Q: What is the target?

A: It is a PARP-type domain-containing protein from Saprolegniaceae, possibly just one domain of it. The site lies mostly on strands rich in hydrophobic side chains, with polar residues in nearby loops.

Q: Here is the target sequence: MTQNPWTLNTLPVIGTATTDGCLCQACKENISQGDIRVGLIFHHLNGYIALDWHHLTCCENPWHLPTLEGFDLLNDKEKTQVHAFIKQSKVGA

And here is the starting binder, a nanobody: EVQLVESGGGLVQAGESLRLSCAASGSISGLVADGWYRQPPGKQREGVAAIILSRLISYAESVKGRFAISKANAKNTVYLQMNSLRPEDTAVYYCKVMTLDDDYWGQGTQVTVSS

Backbone model:
């Protein structure tokens, strides 16, 4: 029986990419510096806590994004982008 | 800039307890997790305990029930209470603060547990 030393529900966070070179885990394309990104917390090798980042536009369930940890740290332009994405997603729902 | 300073390490006998402290200087914005990691002699650094999003506590299975992580927010200080210590807990212990932007590591504190 394999024992997992870490049990963690995936928890979303939101932020702005500070560098280039982070890969989106949904589409496997780069997340550019300055882009809004959504992170999922997970266990990595050797029990490290890590973030699994995604483009804003690759997020499947956007209407909860303003409640995520990190949203209040976004600037007004970034917050507007999130709200615009939510509005677009509701129309397509 | 955030700097982390660990303290509380030392040499103890098996079965004894130690309490590690990690004091953060500076303001922390975008906090994701506070954690403790350890590097046993000749092995890779491994996760020990974490407080995630200030509410979810997680432990490595090997320390569950013996170690307790906690935080005093007013002091920006994270603690690791280590009870029932075993020789295999011997390691350099590091605190880590993970934010939305960066990871910060302490310098490490040695814990040595003799039989």
């Amino acid at each position: 029986m394999t024992q997992n030393p870490w049990t963690l529900n995936t928890l979303p966070v939101i932020g702005t990419a500070t560098t280039d070179g982070c890969l989106c885990q949904a589409c496997k394309e780069n997340i550019s510096q300055g882009d809004i990104r959504v992170g999922l917390i997970f266990h990595h090798l050797n029990g490290y806590i890590a973030l699994d980042w995604h483009h804003l536009t690759c997020c499947e369930n956007p209407w909860h994004l303003p409640t995520l940890e990190g949203f209040d740290l976004l600037n007004d332009k970034e917050k507007t982008q999130v709200h615009a994405f939510i509005k677009q997603s509701k129309v397509g729902a | 800039e955030v700097q982390l300073v660990e303290s509380g390490g030392g040499l103890v006998q098996a079965g004894e307890s130690l309490r590690l402290s990690c004091a953060a200087s500076g303001s922390i914005s975008g906090l994701v997790a506070d954690g403790w990691y350890r590097q046993p002699p000749g092995k890779q650094r491994e996760g020990v305990a974490a407080i995630i999003l200030s509410r979810l506590i997680s432990y490595a299975e090997s320390v569950k029930g013996r170690f307790a992580i906690s935080k005093a927010n007013a002091k920006n200080t994270v603690y690791l209470q280590m009870n029932s210590l075993r020789p295999e807990d011997t390691a350099v212990y590091y605190c880590k603060v993970m934010t939305l932007d960066d990871d910060y590591w302490g310098q490490g504190t040695q814990v040595t547990v003799s039989s």

How are substitutions in the nanobody judged?

A: Every structure and outcome here comes from prediction, with no affinity measured. Each round is compared with the reference, the best design so far. Numbering runs sequentially along each chain, without an antibody scheme.

Q: What happens with Leu31 to Gln and Leu53 to Arg?

A: Leu31 in CDR1 has no stable contact, while Leu53 in CDR2 rests against target Leu11, Val13, Ile41 and Glu69. The pair ranks lower, with no reliable pose. A charge may suit that mostly nonpolar patch poorly, though neither substitution is isolated.

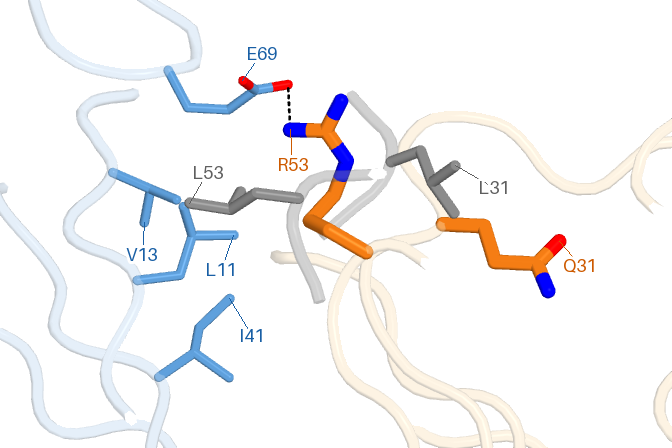
Leu53 to Arg and Leu31 to Gln, with old side chains gray, new ones orange, and target Leu11, Val13, Ile41 and Glu69 blue. In every panel, a dashed line is a polar contact in that particular model; the text follows the consensus of the predictions, so the two can differ.

Q: And Leu31 to Tyr with Ile52 to Leu?

A: Unlike Leu31, Ile52 in CDR2 has steady partners, target Ile41 and Ile49. This is a large predicted loss, and the binder's placement becomes uncertain. Moving the side chain's branch point may spoil a close fit, but Tyr31 could also contribute.

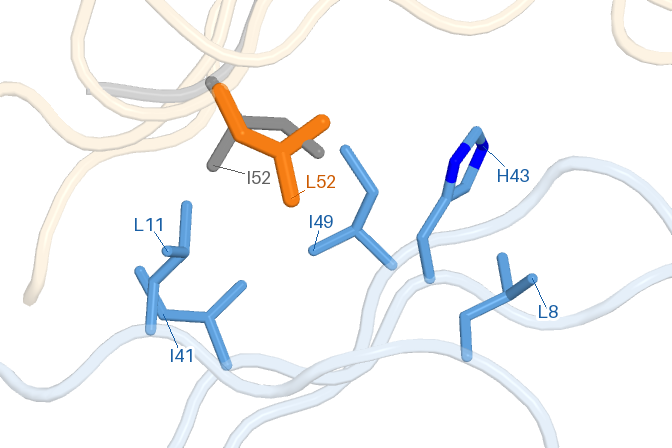
Ile52 to Leu, with target Leu8, Leu11, Ile41, His43 and Ile49.

Q: What about Ile52 to Phe alone?

A: This replaces the same contact with target Ile41 and Ile49, and it ranks far lower. No dependable pose emerges, perhaps because a flat ring fits poorly against those isoleucines.

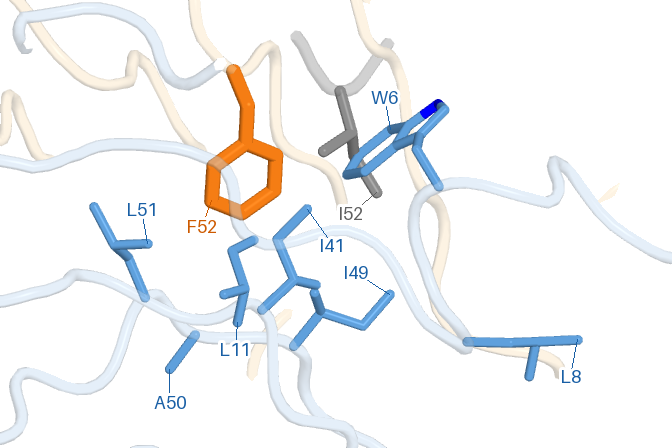
Ile52 to Phe, with target residues including Leu11, Ile41 and Ile49.

Q: How do Ala50 to Ile and Tyr59 to Glu fare?

A: In CDR2, Ala50 touches target Ile49, and Tyr59 has no consistent partner. The pair underperforms in silico. Ile50 still meets target Ile49, but binder Tyr37 loses its hydrogen bond to that residue's backbone, and binder Leu53 leaves target Val13. Extra bulk at position 50 may nudge the surfaces apart.

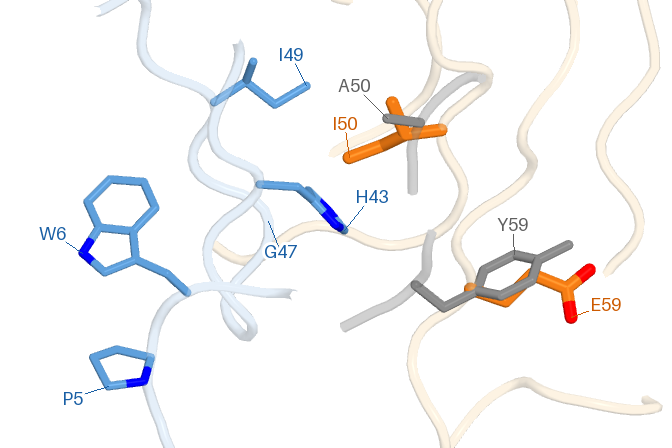
Ala50 to Ile and Tyr59 to Glu, with target Pro5, Trp6, His43, Gly47 and Ile49.

Q: What about Val32 to Asn with Leu100 to Val?

A: Val32 in CDR1 lies against target Ile41. Leu100 in CDR3 touches target Val13, and its backbone hydrogen-bonds to target Arg37. The combination is predicted to be very harmful, leaving no trustworthy pose. A polar amide facing isoleucine is a plausible cause, as is valine's shorter reach.

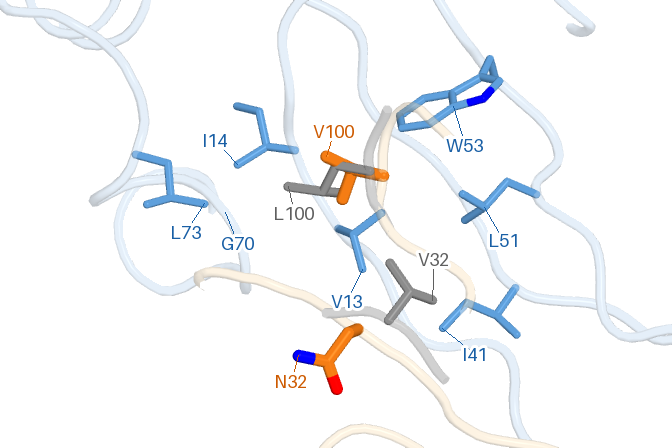
Leu100 to Val and Val32 to Asn laid onto the reference pose, with target residues including Val13, Ile41 and Trp53.

Q: And Ile52 to Trp?

A: Again the original residue sits against target Ile41 and Ile49. The variant ranks far lower and cannot be placed reliably. With Leu, Phe and Trp all appearing in large losses, this position seems to need isoleucine's shape as well as its hydrophobicity.

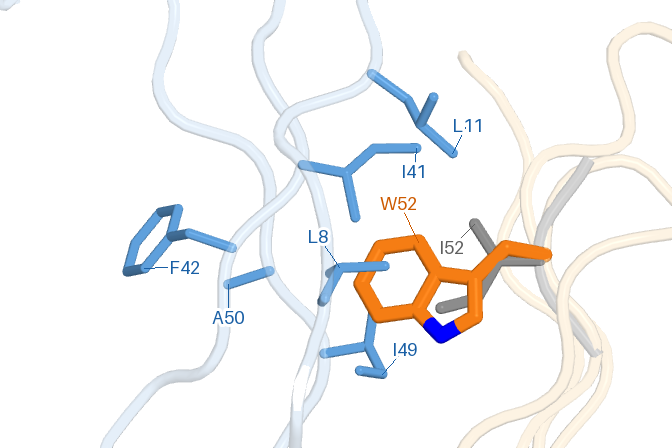
Ile52 to Trp laid onto the reference pose, with target residues including Ile41, Phe42 and Ile49.

Q: What does Asp101 to Glu do?

A: Asp101 in CDR3 contacts target Thr18, in a loop. The substitution is predicted to be harmless but brings no gain, so it is not kept. Glu101 retains that contact, and binder Arg45 adds a backbone hydrogen bond with target Tyr48. There seems to be room for a longer acid.

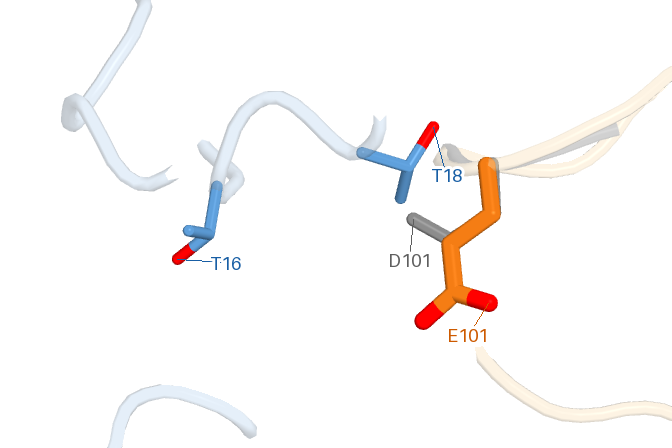
Asp101 to Glu, with target Thr16 and Thr18.

Q: How about Gly30 to Tyr and Ser58 to His?

A: Gly30 in CDR1 grazes target Leu73, and Ser58 in CDR2 touches target Trp6. The pair ranks about level with the reference. Tyr30 settles against target Leu73 and His58 against target His43. Elsewhere, gains include a salt bridge from binder Arg55 to target Glu69, but binder Leu100 trades target Val13 and Arg37 for Trp53. These shifts may cancel out.

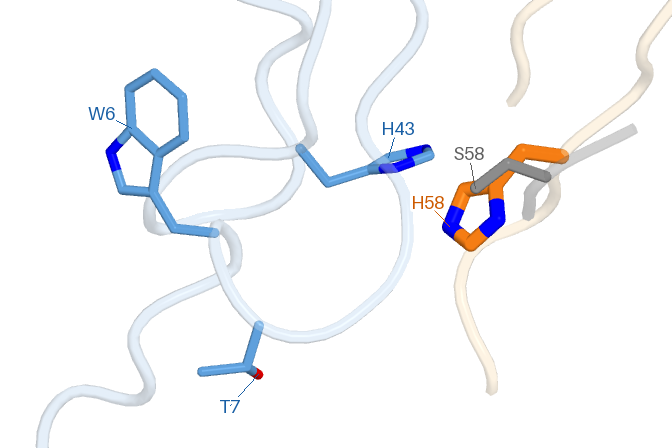
Ser58 to His, with target Trp6, Thr7 and His43.

Q: And Tyr59 to Val?

A: Tyr59 has no lasting target contact, and the ranking hardly moves. Val59 finds no partner either, which probably explains the tolerance, although binder Leu53 slips off target Val13.

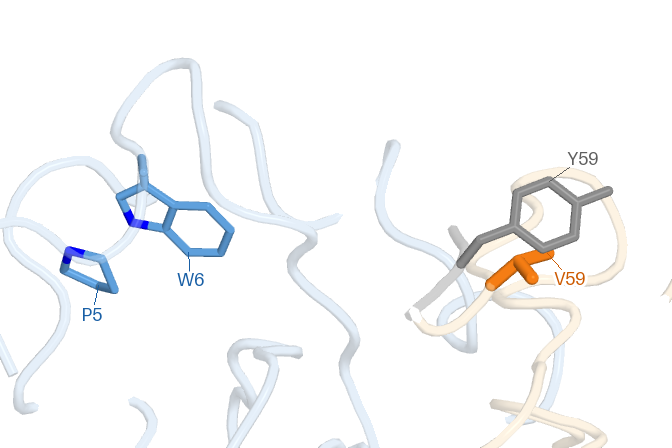
Tyr59 to Val, with target Pro5 and Trp6.

Q: What happens with Met98 to Arg?

A: Met98 in CDR3 lies across target Ile49 and Leu51. A large predicted loss follows, without a credible pose. Burying a charge against these hydrophobic strand residues is probably costly.

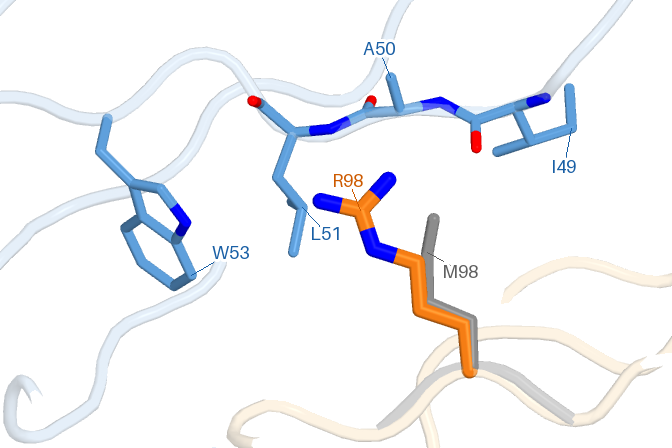
Met98 to Arg laid onto the reference pose, with target Ile49, Ala50, Leu51 and Trp53.

Q: What about Leu53 to Trp?

A: Leu53 spans target Leu11, Val13, Ile41 and Glu69. The variant underperforms in silico. The new ring keeps all of these except Leu11. Despite gains elsewhere, CDR3 loses its hydrogen bond to target Arg37 and its contact with target Thr18, suggesting that the bulk shifts how the binder sits.

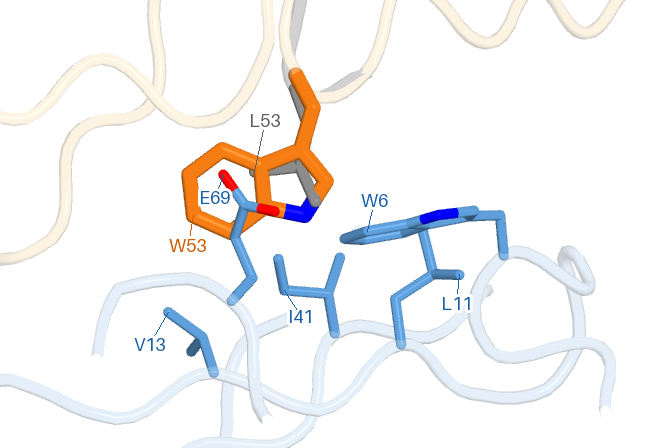
Leu53 to Trp, the old binder laid onto the new pose, with target Trp6, Leu11, Val13, Ile41 and Glu69.

Q: And Met98 to Tyr?

A: Replacing the methionine on target Ile49 and Leu51 this way is predicted to be very harmful. The pose is unresolved, but a rigid ring with a polar tip may not fit where a flexible, nonpolar chain does.

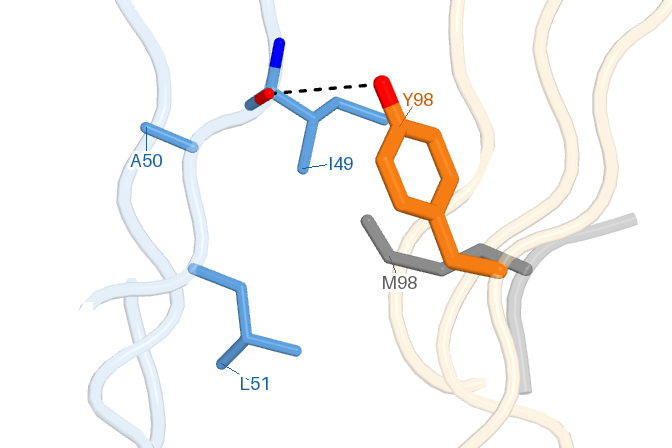
Met98 to Tyr, with target Ile49, Ala50 and Leu51.

Q: How does Arg55 to Lys fare?

A: Arg55 in CDR2 only brushes target Leu11. The substitution is neutral in silico and is not kept. Lys55 has no regular partner, so the position seems peripheral. CDR3 gains contacts with target Thr18, Arg37 and Trp53, yet these bring no clear advantage.

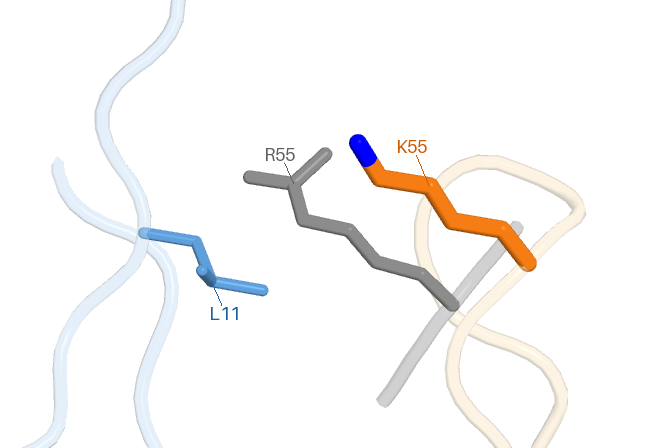
Arg55 to Lys, with target Leu11.

Q: What about Leu53 to Ala with Arg55 to Tyr?

A: Leu53 covers the patch around target Val13 and Ile41, while Arg55 skims target Leu11. The design ranks far lower, with no convincing placement. Alanine probably leaves the patch uncovered, though Tyr55 may share the blame.

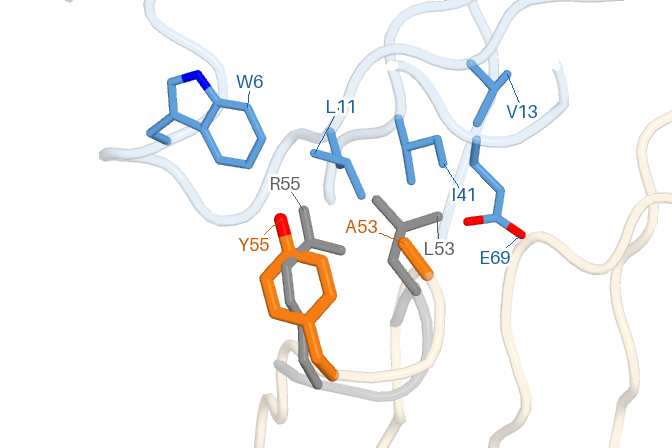
Leu53 to Ala and Arg55 to Tyr, with target Trp6, Leu11, Val13, Ile41 and Glu69.

Q: And Leu53 to Val with Asp101 to Ile?

A: Leu53 occupies that same patch, and Asp101 meets target Thr18. The result is a predicted loss. Ile101 still touches target Thr18, but Val53 reaches only target Glu69. Valine looks too short, although removing the acid may matter too.

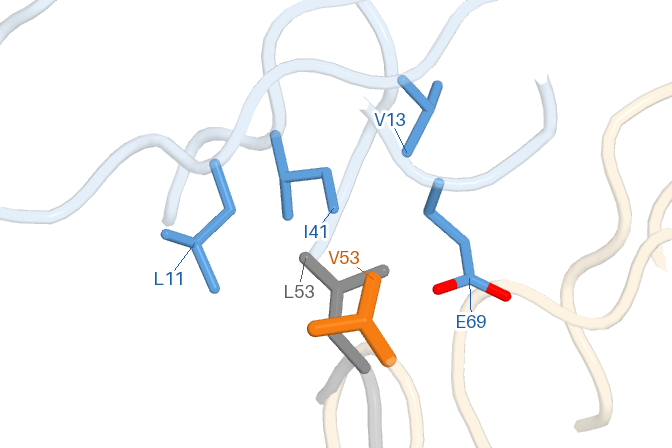
Leu53 to Val, with target Leu11, Val13, Ile41 and Glu69.

Q: What do Leu56 to Asp and Ser58 to Ala do?

A: These CDR2 residues touch target Leu11 and Trp6, respectively. Together the substitutions rank lower. Asp56 scarcely reaches target Leu11, and Ala58 turns to target His43. Lost hydrophobic contact may outweigh CDR3's new contacts with target Trp53 and Arg37.

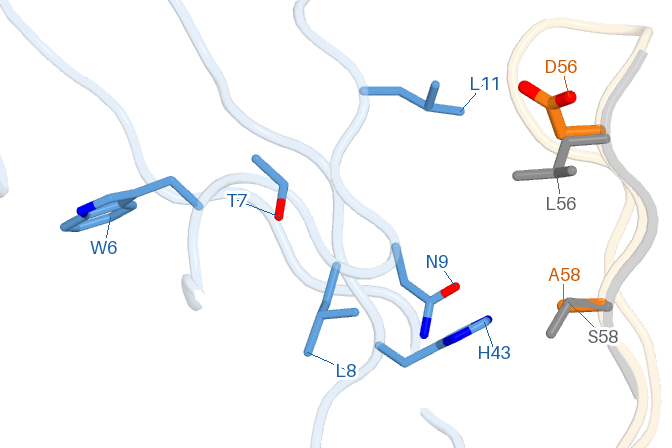
Leu56 to Asp and Ser58 to Ala, with target residues including Trp6, Leu11 and His43.

Q: How about Lys96 to Arg?

A: In the reference, still the starting design, Lys96 of CDR3 only grazes target Tyr48 and Ile49. The substitution gives a large predicted gain and becomes the new reference. Arg96 hydrogen-bonds to the backbone of target Ile49, probably helped by its longer reach. Binder Leu100 moves from target Val13 and Arg37 to Trp53, while binder Asp101 now hydrogen-bonds to target Thr18 and forms a salt bridge with target Arg37. Similar CDR3 gains accompany the neutral Arg55 to Lys, so the backbone bond is the likelier cause.

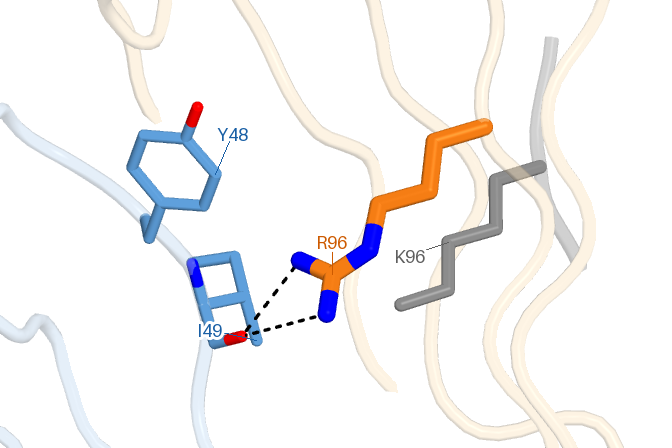
Lys96 to Arg, with target Tyr48 and Ile49.

Q: With Arg96 in place, what about Met98 to Leu and Leu100 to Ala?

A: Met98 now touches target Ile49, and Leu100 touches target Trp53. The pair outperforms the reference in silico and is kept. Leu98 stays on target Ile49, and Ala100 hydrogen-bonds through its backbone to target Trp53. Leucine preserves the nonpolar character, and alanine may let the loop approach more closely, but neither can be credited alone.

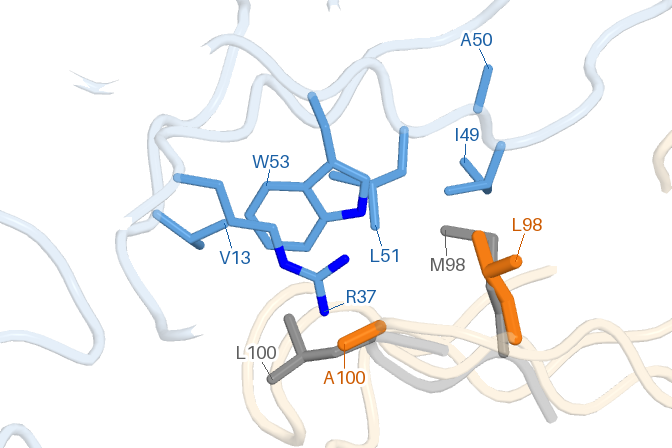
Leu100 to Ala and Met98 to Leu, with target residues including Ile49, Leu51 and Trp53.

Q: Which design is best overall?

A: The one carrying Lys96 to Arg, Met98 to Leu and Leu100 to Ala, which ranks far higher than the start and has a confidently predicted interface: EVQLVESGGGLVQAGESLRLSCAASGSISGLVADGWYRQPPGKQREGVAAIILSRLISYAESVKGRFAISKANAKNTVYLQMNSLRPEDTAVYYCRVLTADDDYWGQGTQVTVSS

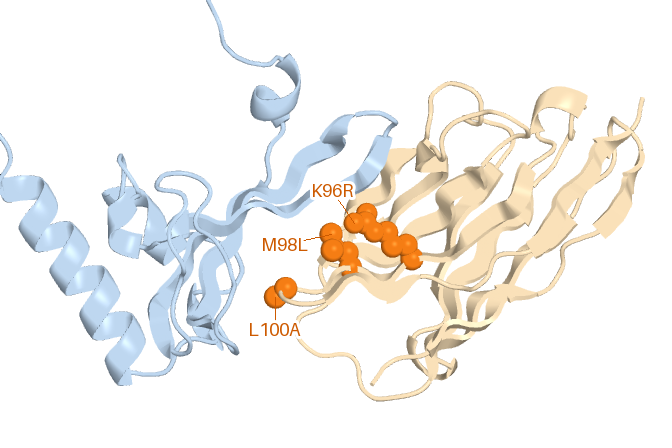
The final complex, with the target pale blue, the binder pale orange and the substituted side chains as orange spheres.

Q: So what does this target want from a binder?

A: The predictions favor closely fitted aliphatic side chains over target Leu11, Val13, Ile41 and Ile49, supplied by binder Val32, Ala50, Ile52, Leu53, Leu56 and Leu98. The framework contributes too, with Tyr37, Arg45 and Trp105 against target Tyr48, and Gln44 and Gly47 hydrogen-bonding to target Asn46.

They also favor arginine at binder position 96, which joins Tyr37 in bonding to the backbone of target Ile49. Alanine at 100 does well alongside Leu98, and an acid at 101 complements target Thr18 and Arg37. Binder positions 30, 55, 58 and 59 tolerate some variation.

The predictions argue against reshaping Ile52, enlarging Leu53, or putting Arg or Tyr at 98. Less certainly, because the evidence comes from paired substitutions, they disfavor shortening Leu53, adding bulk at 50, or placing polar groups at 32, 53 or 56.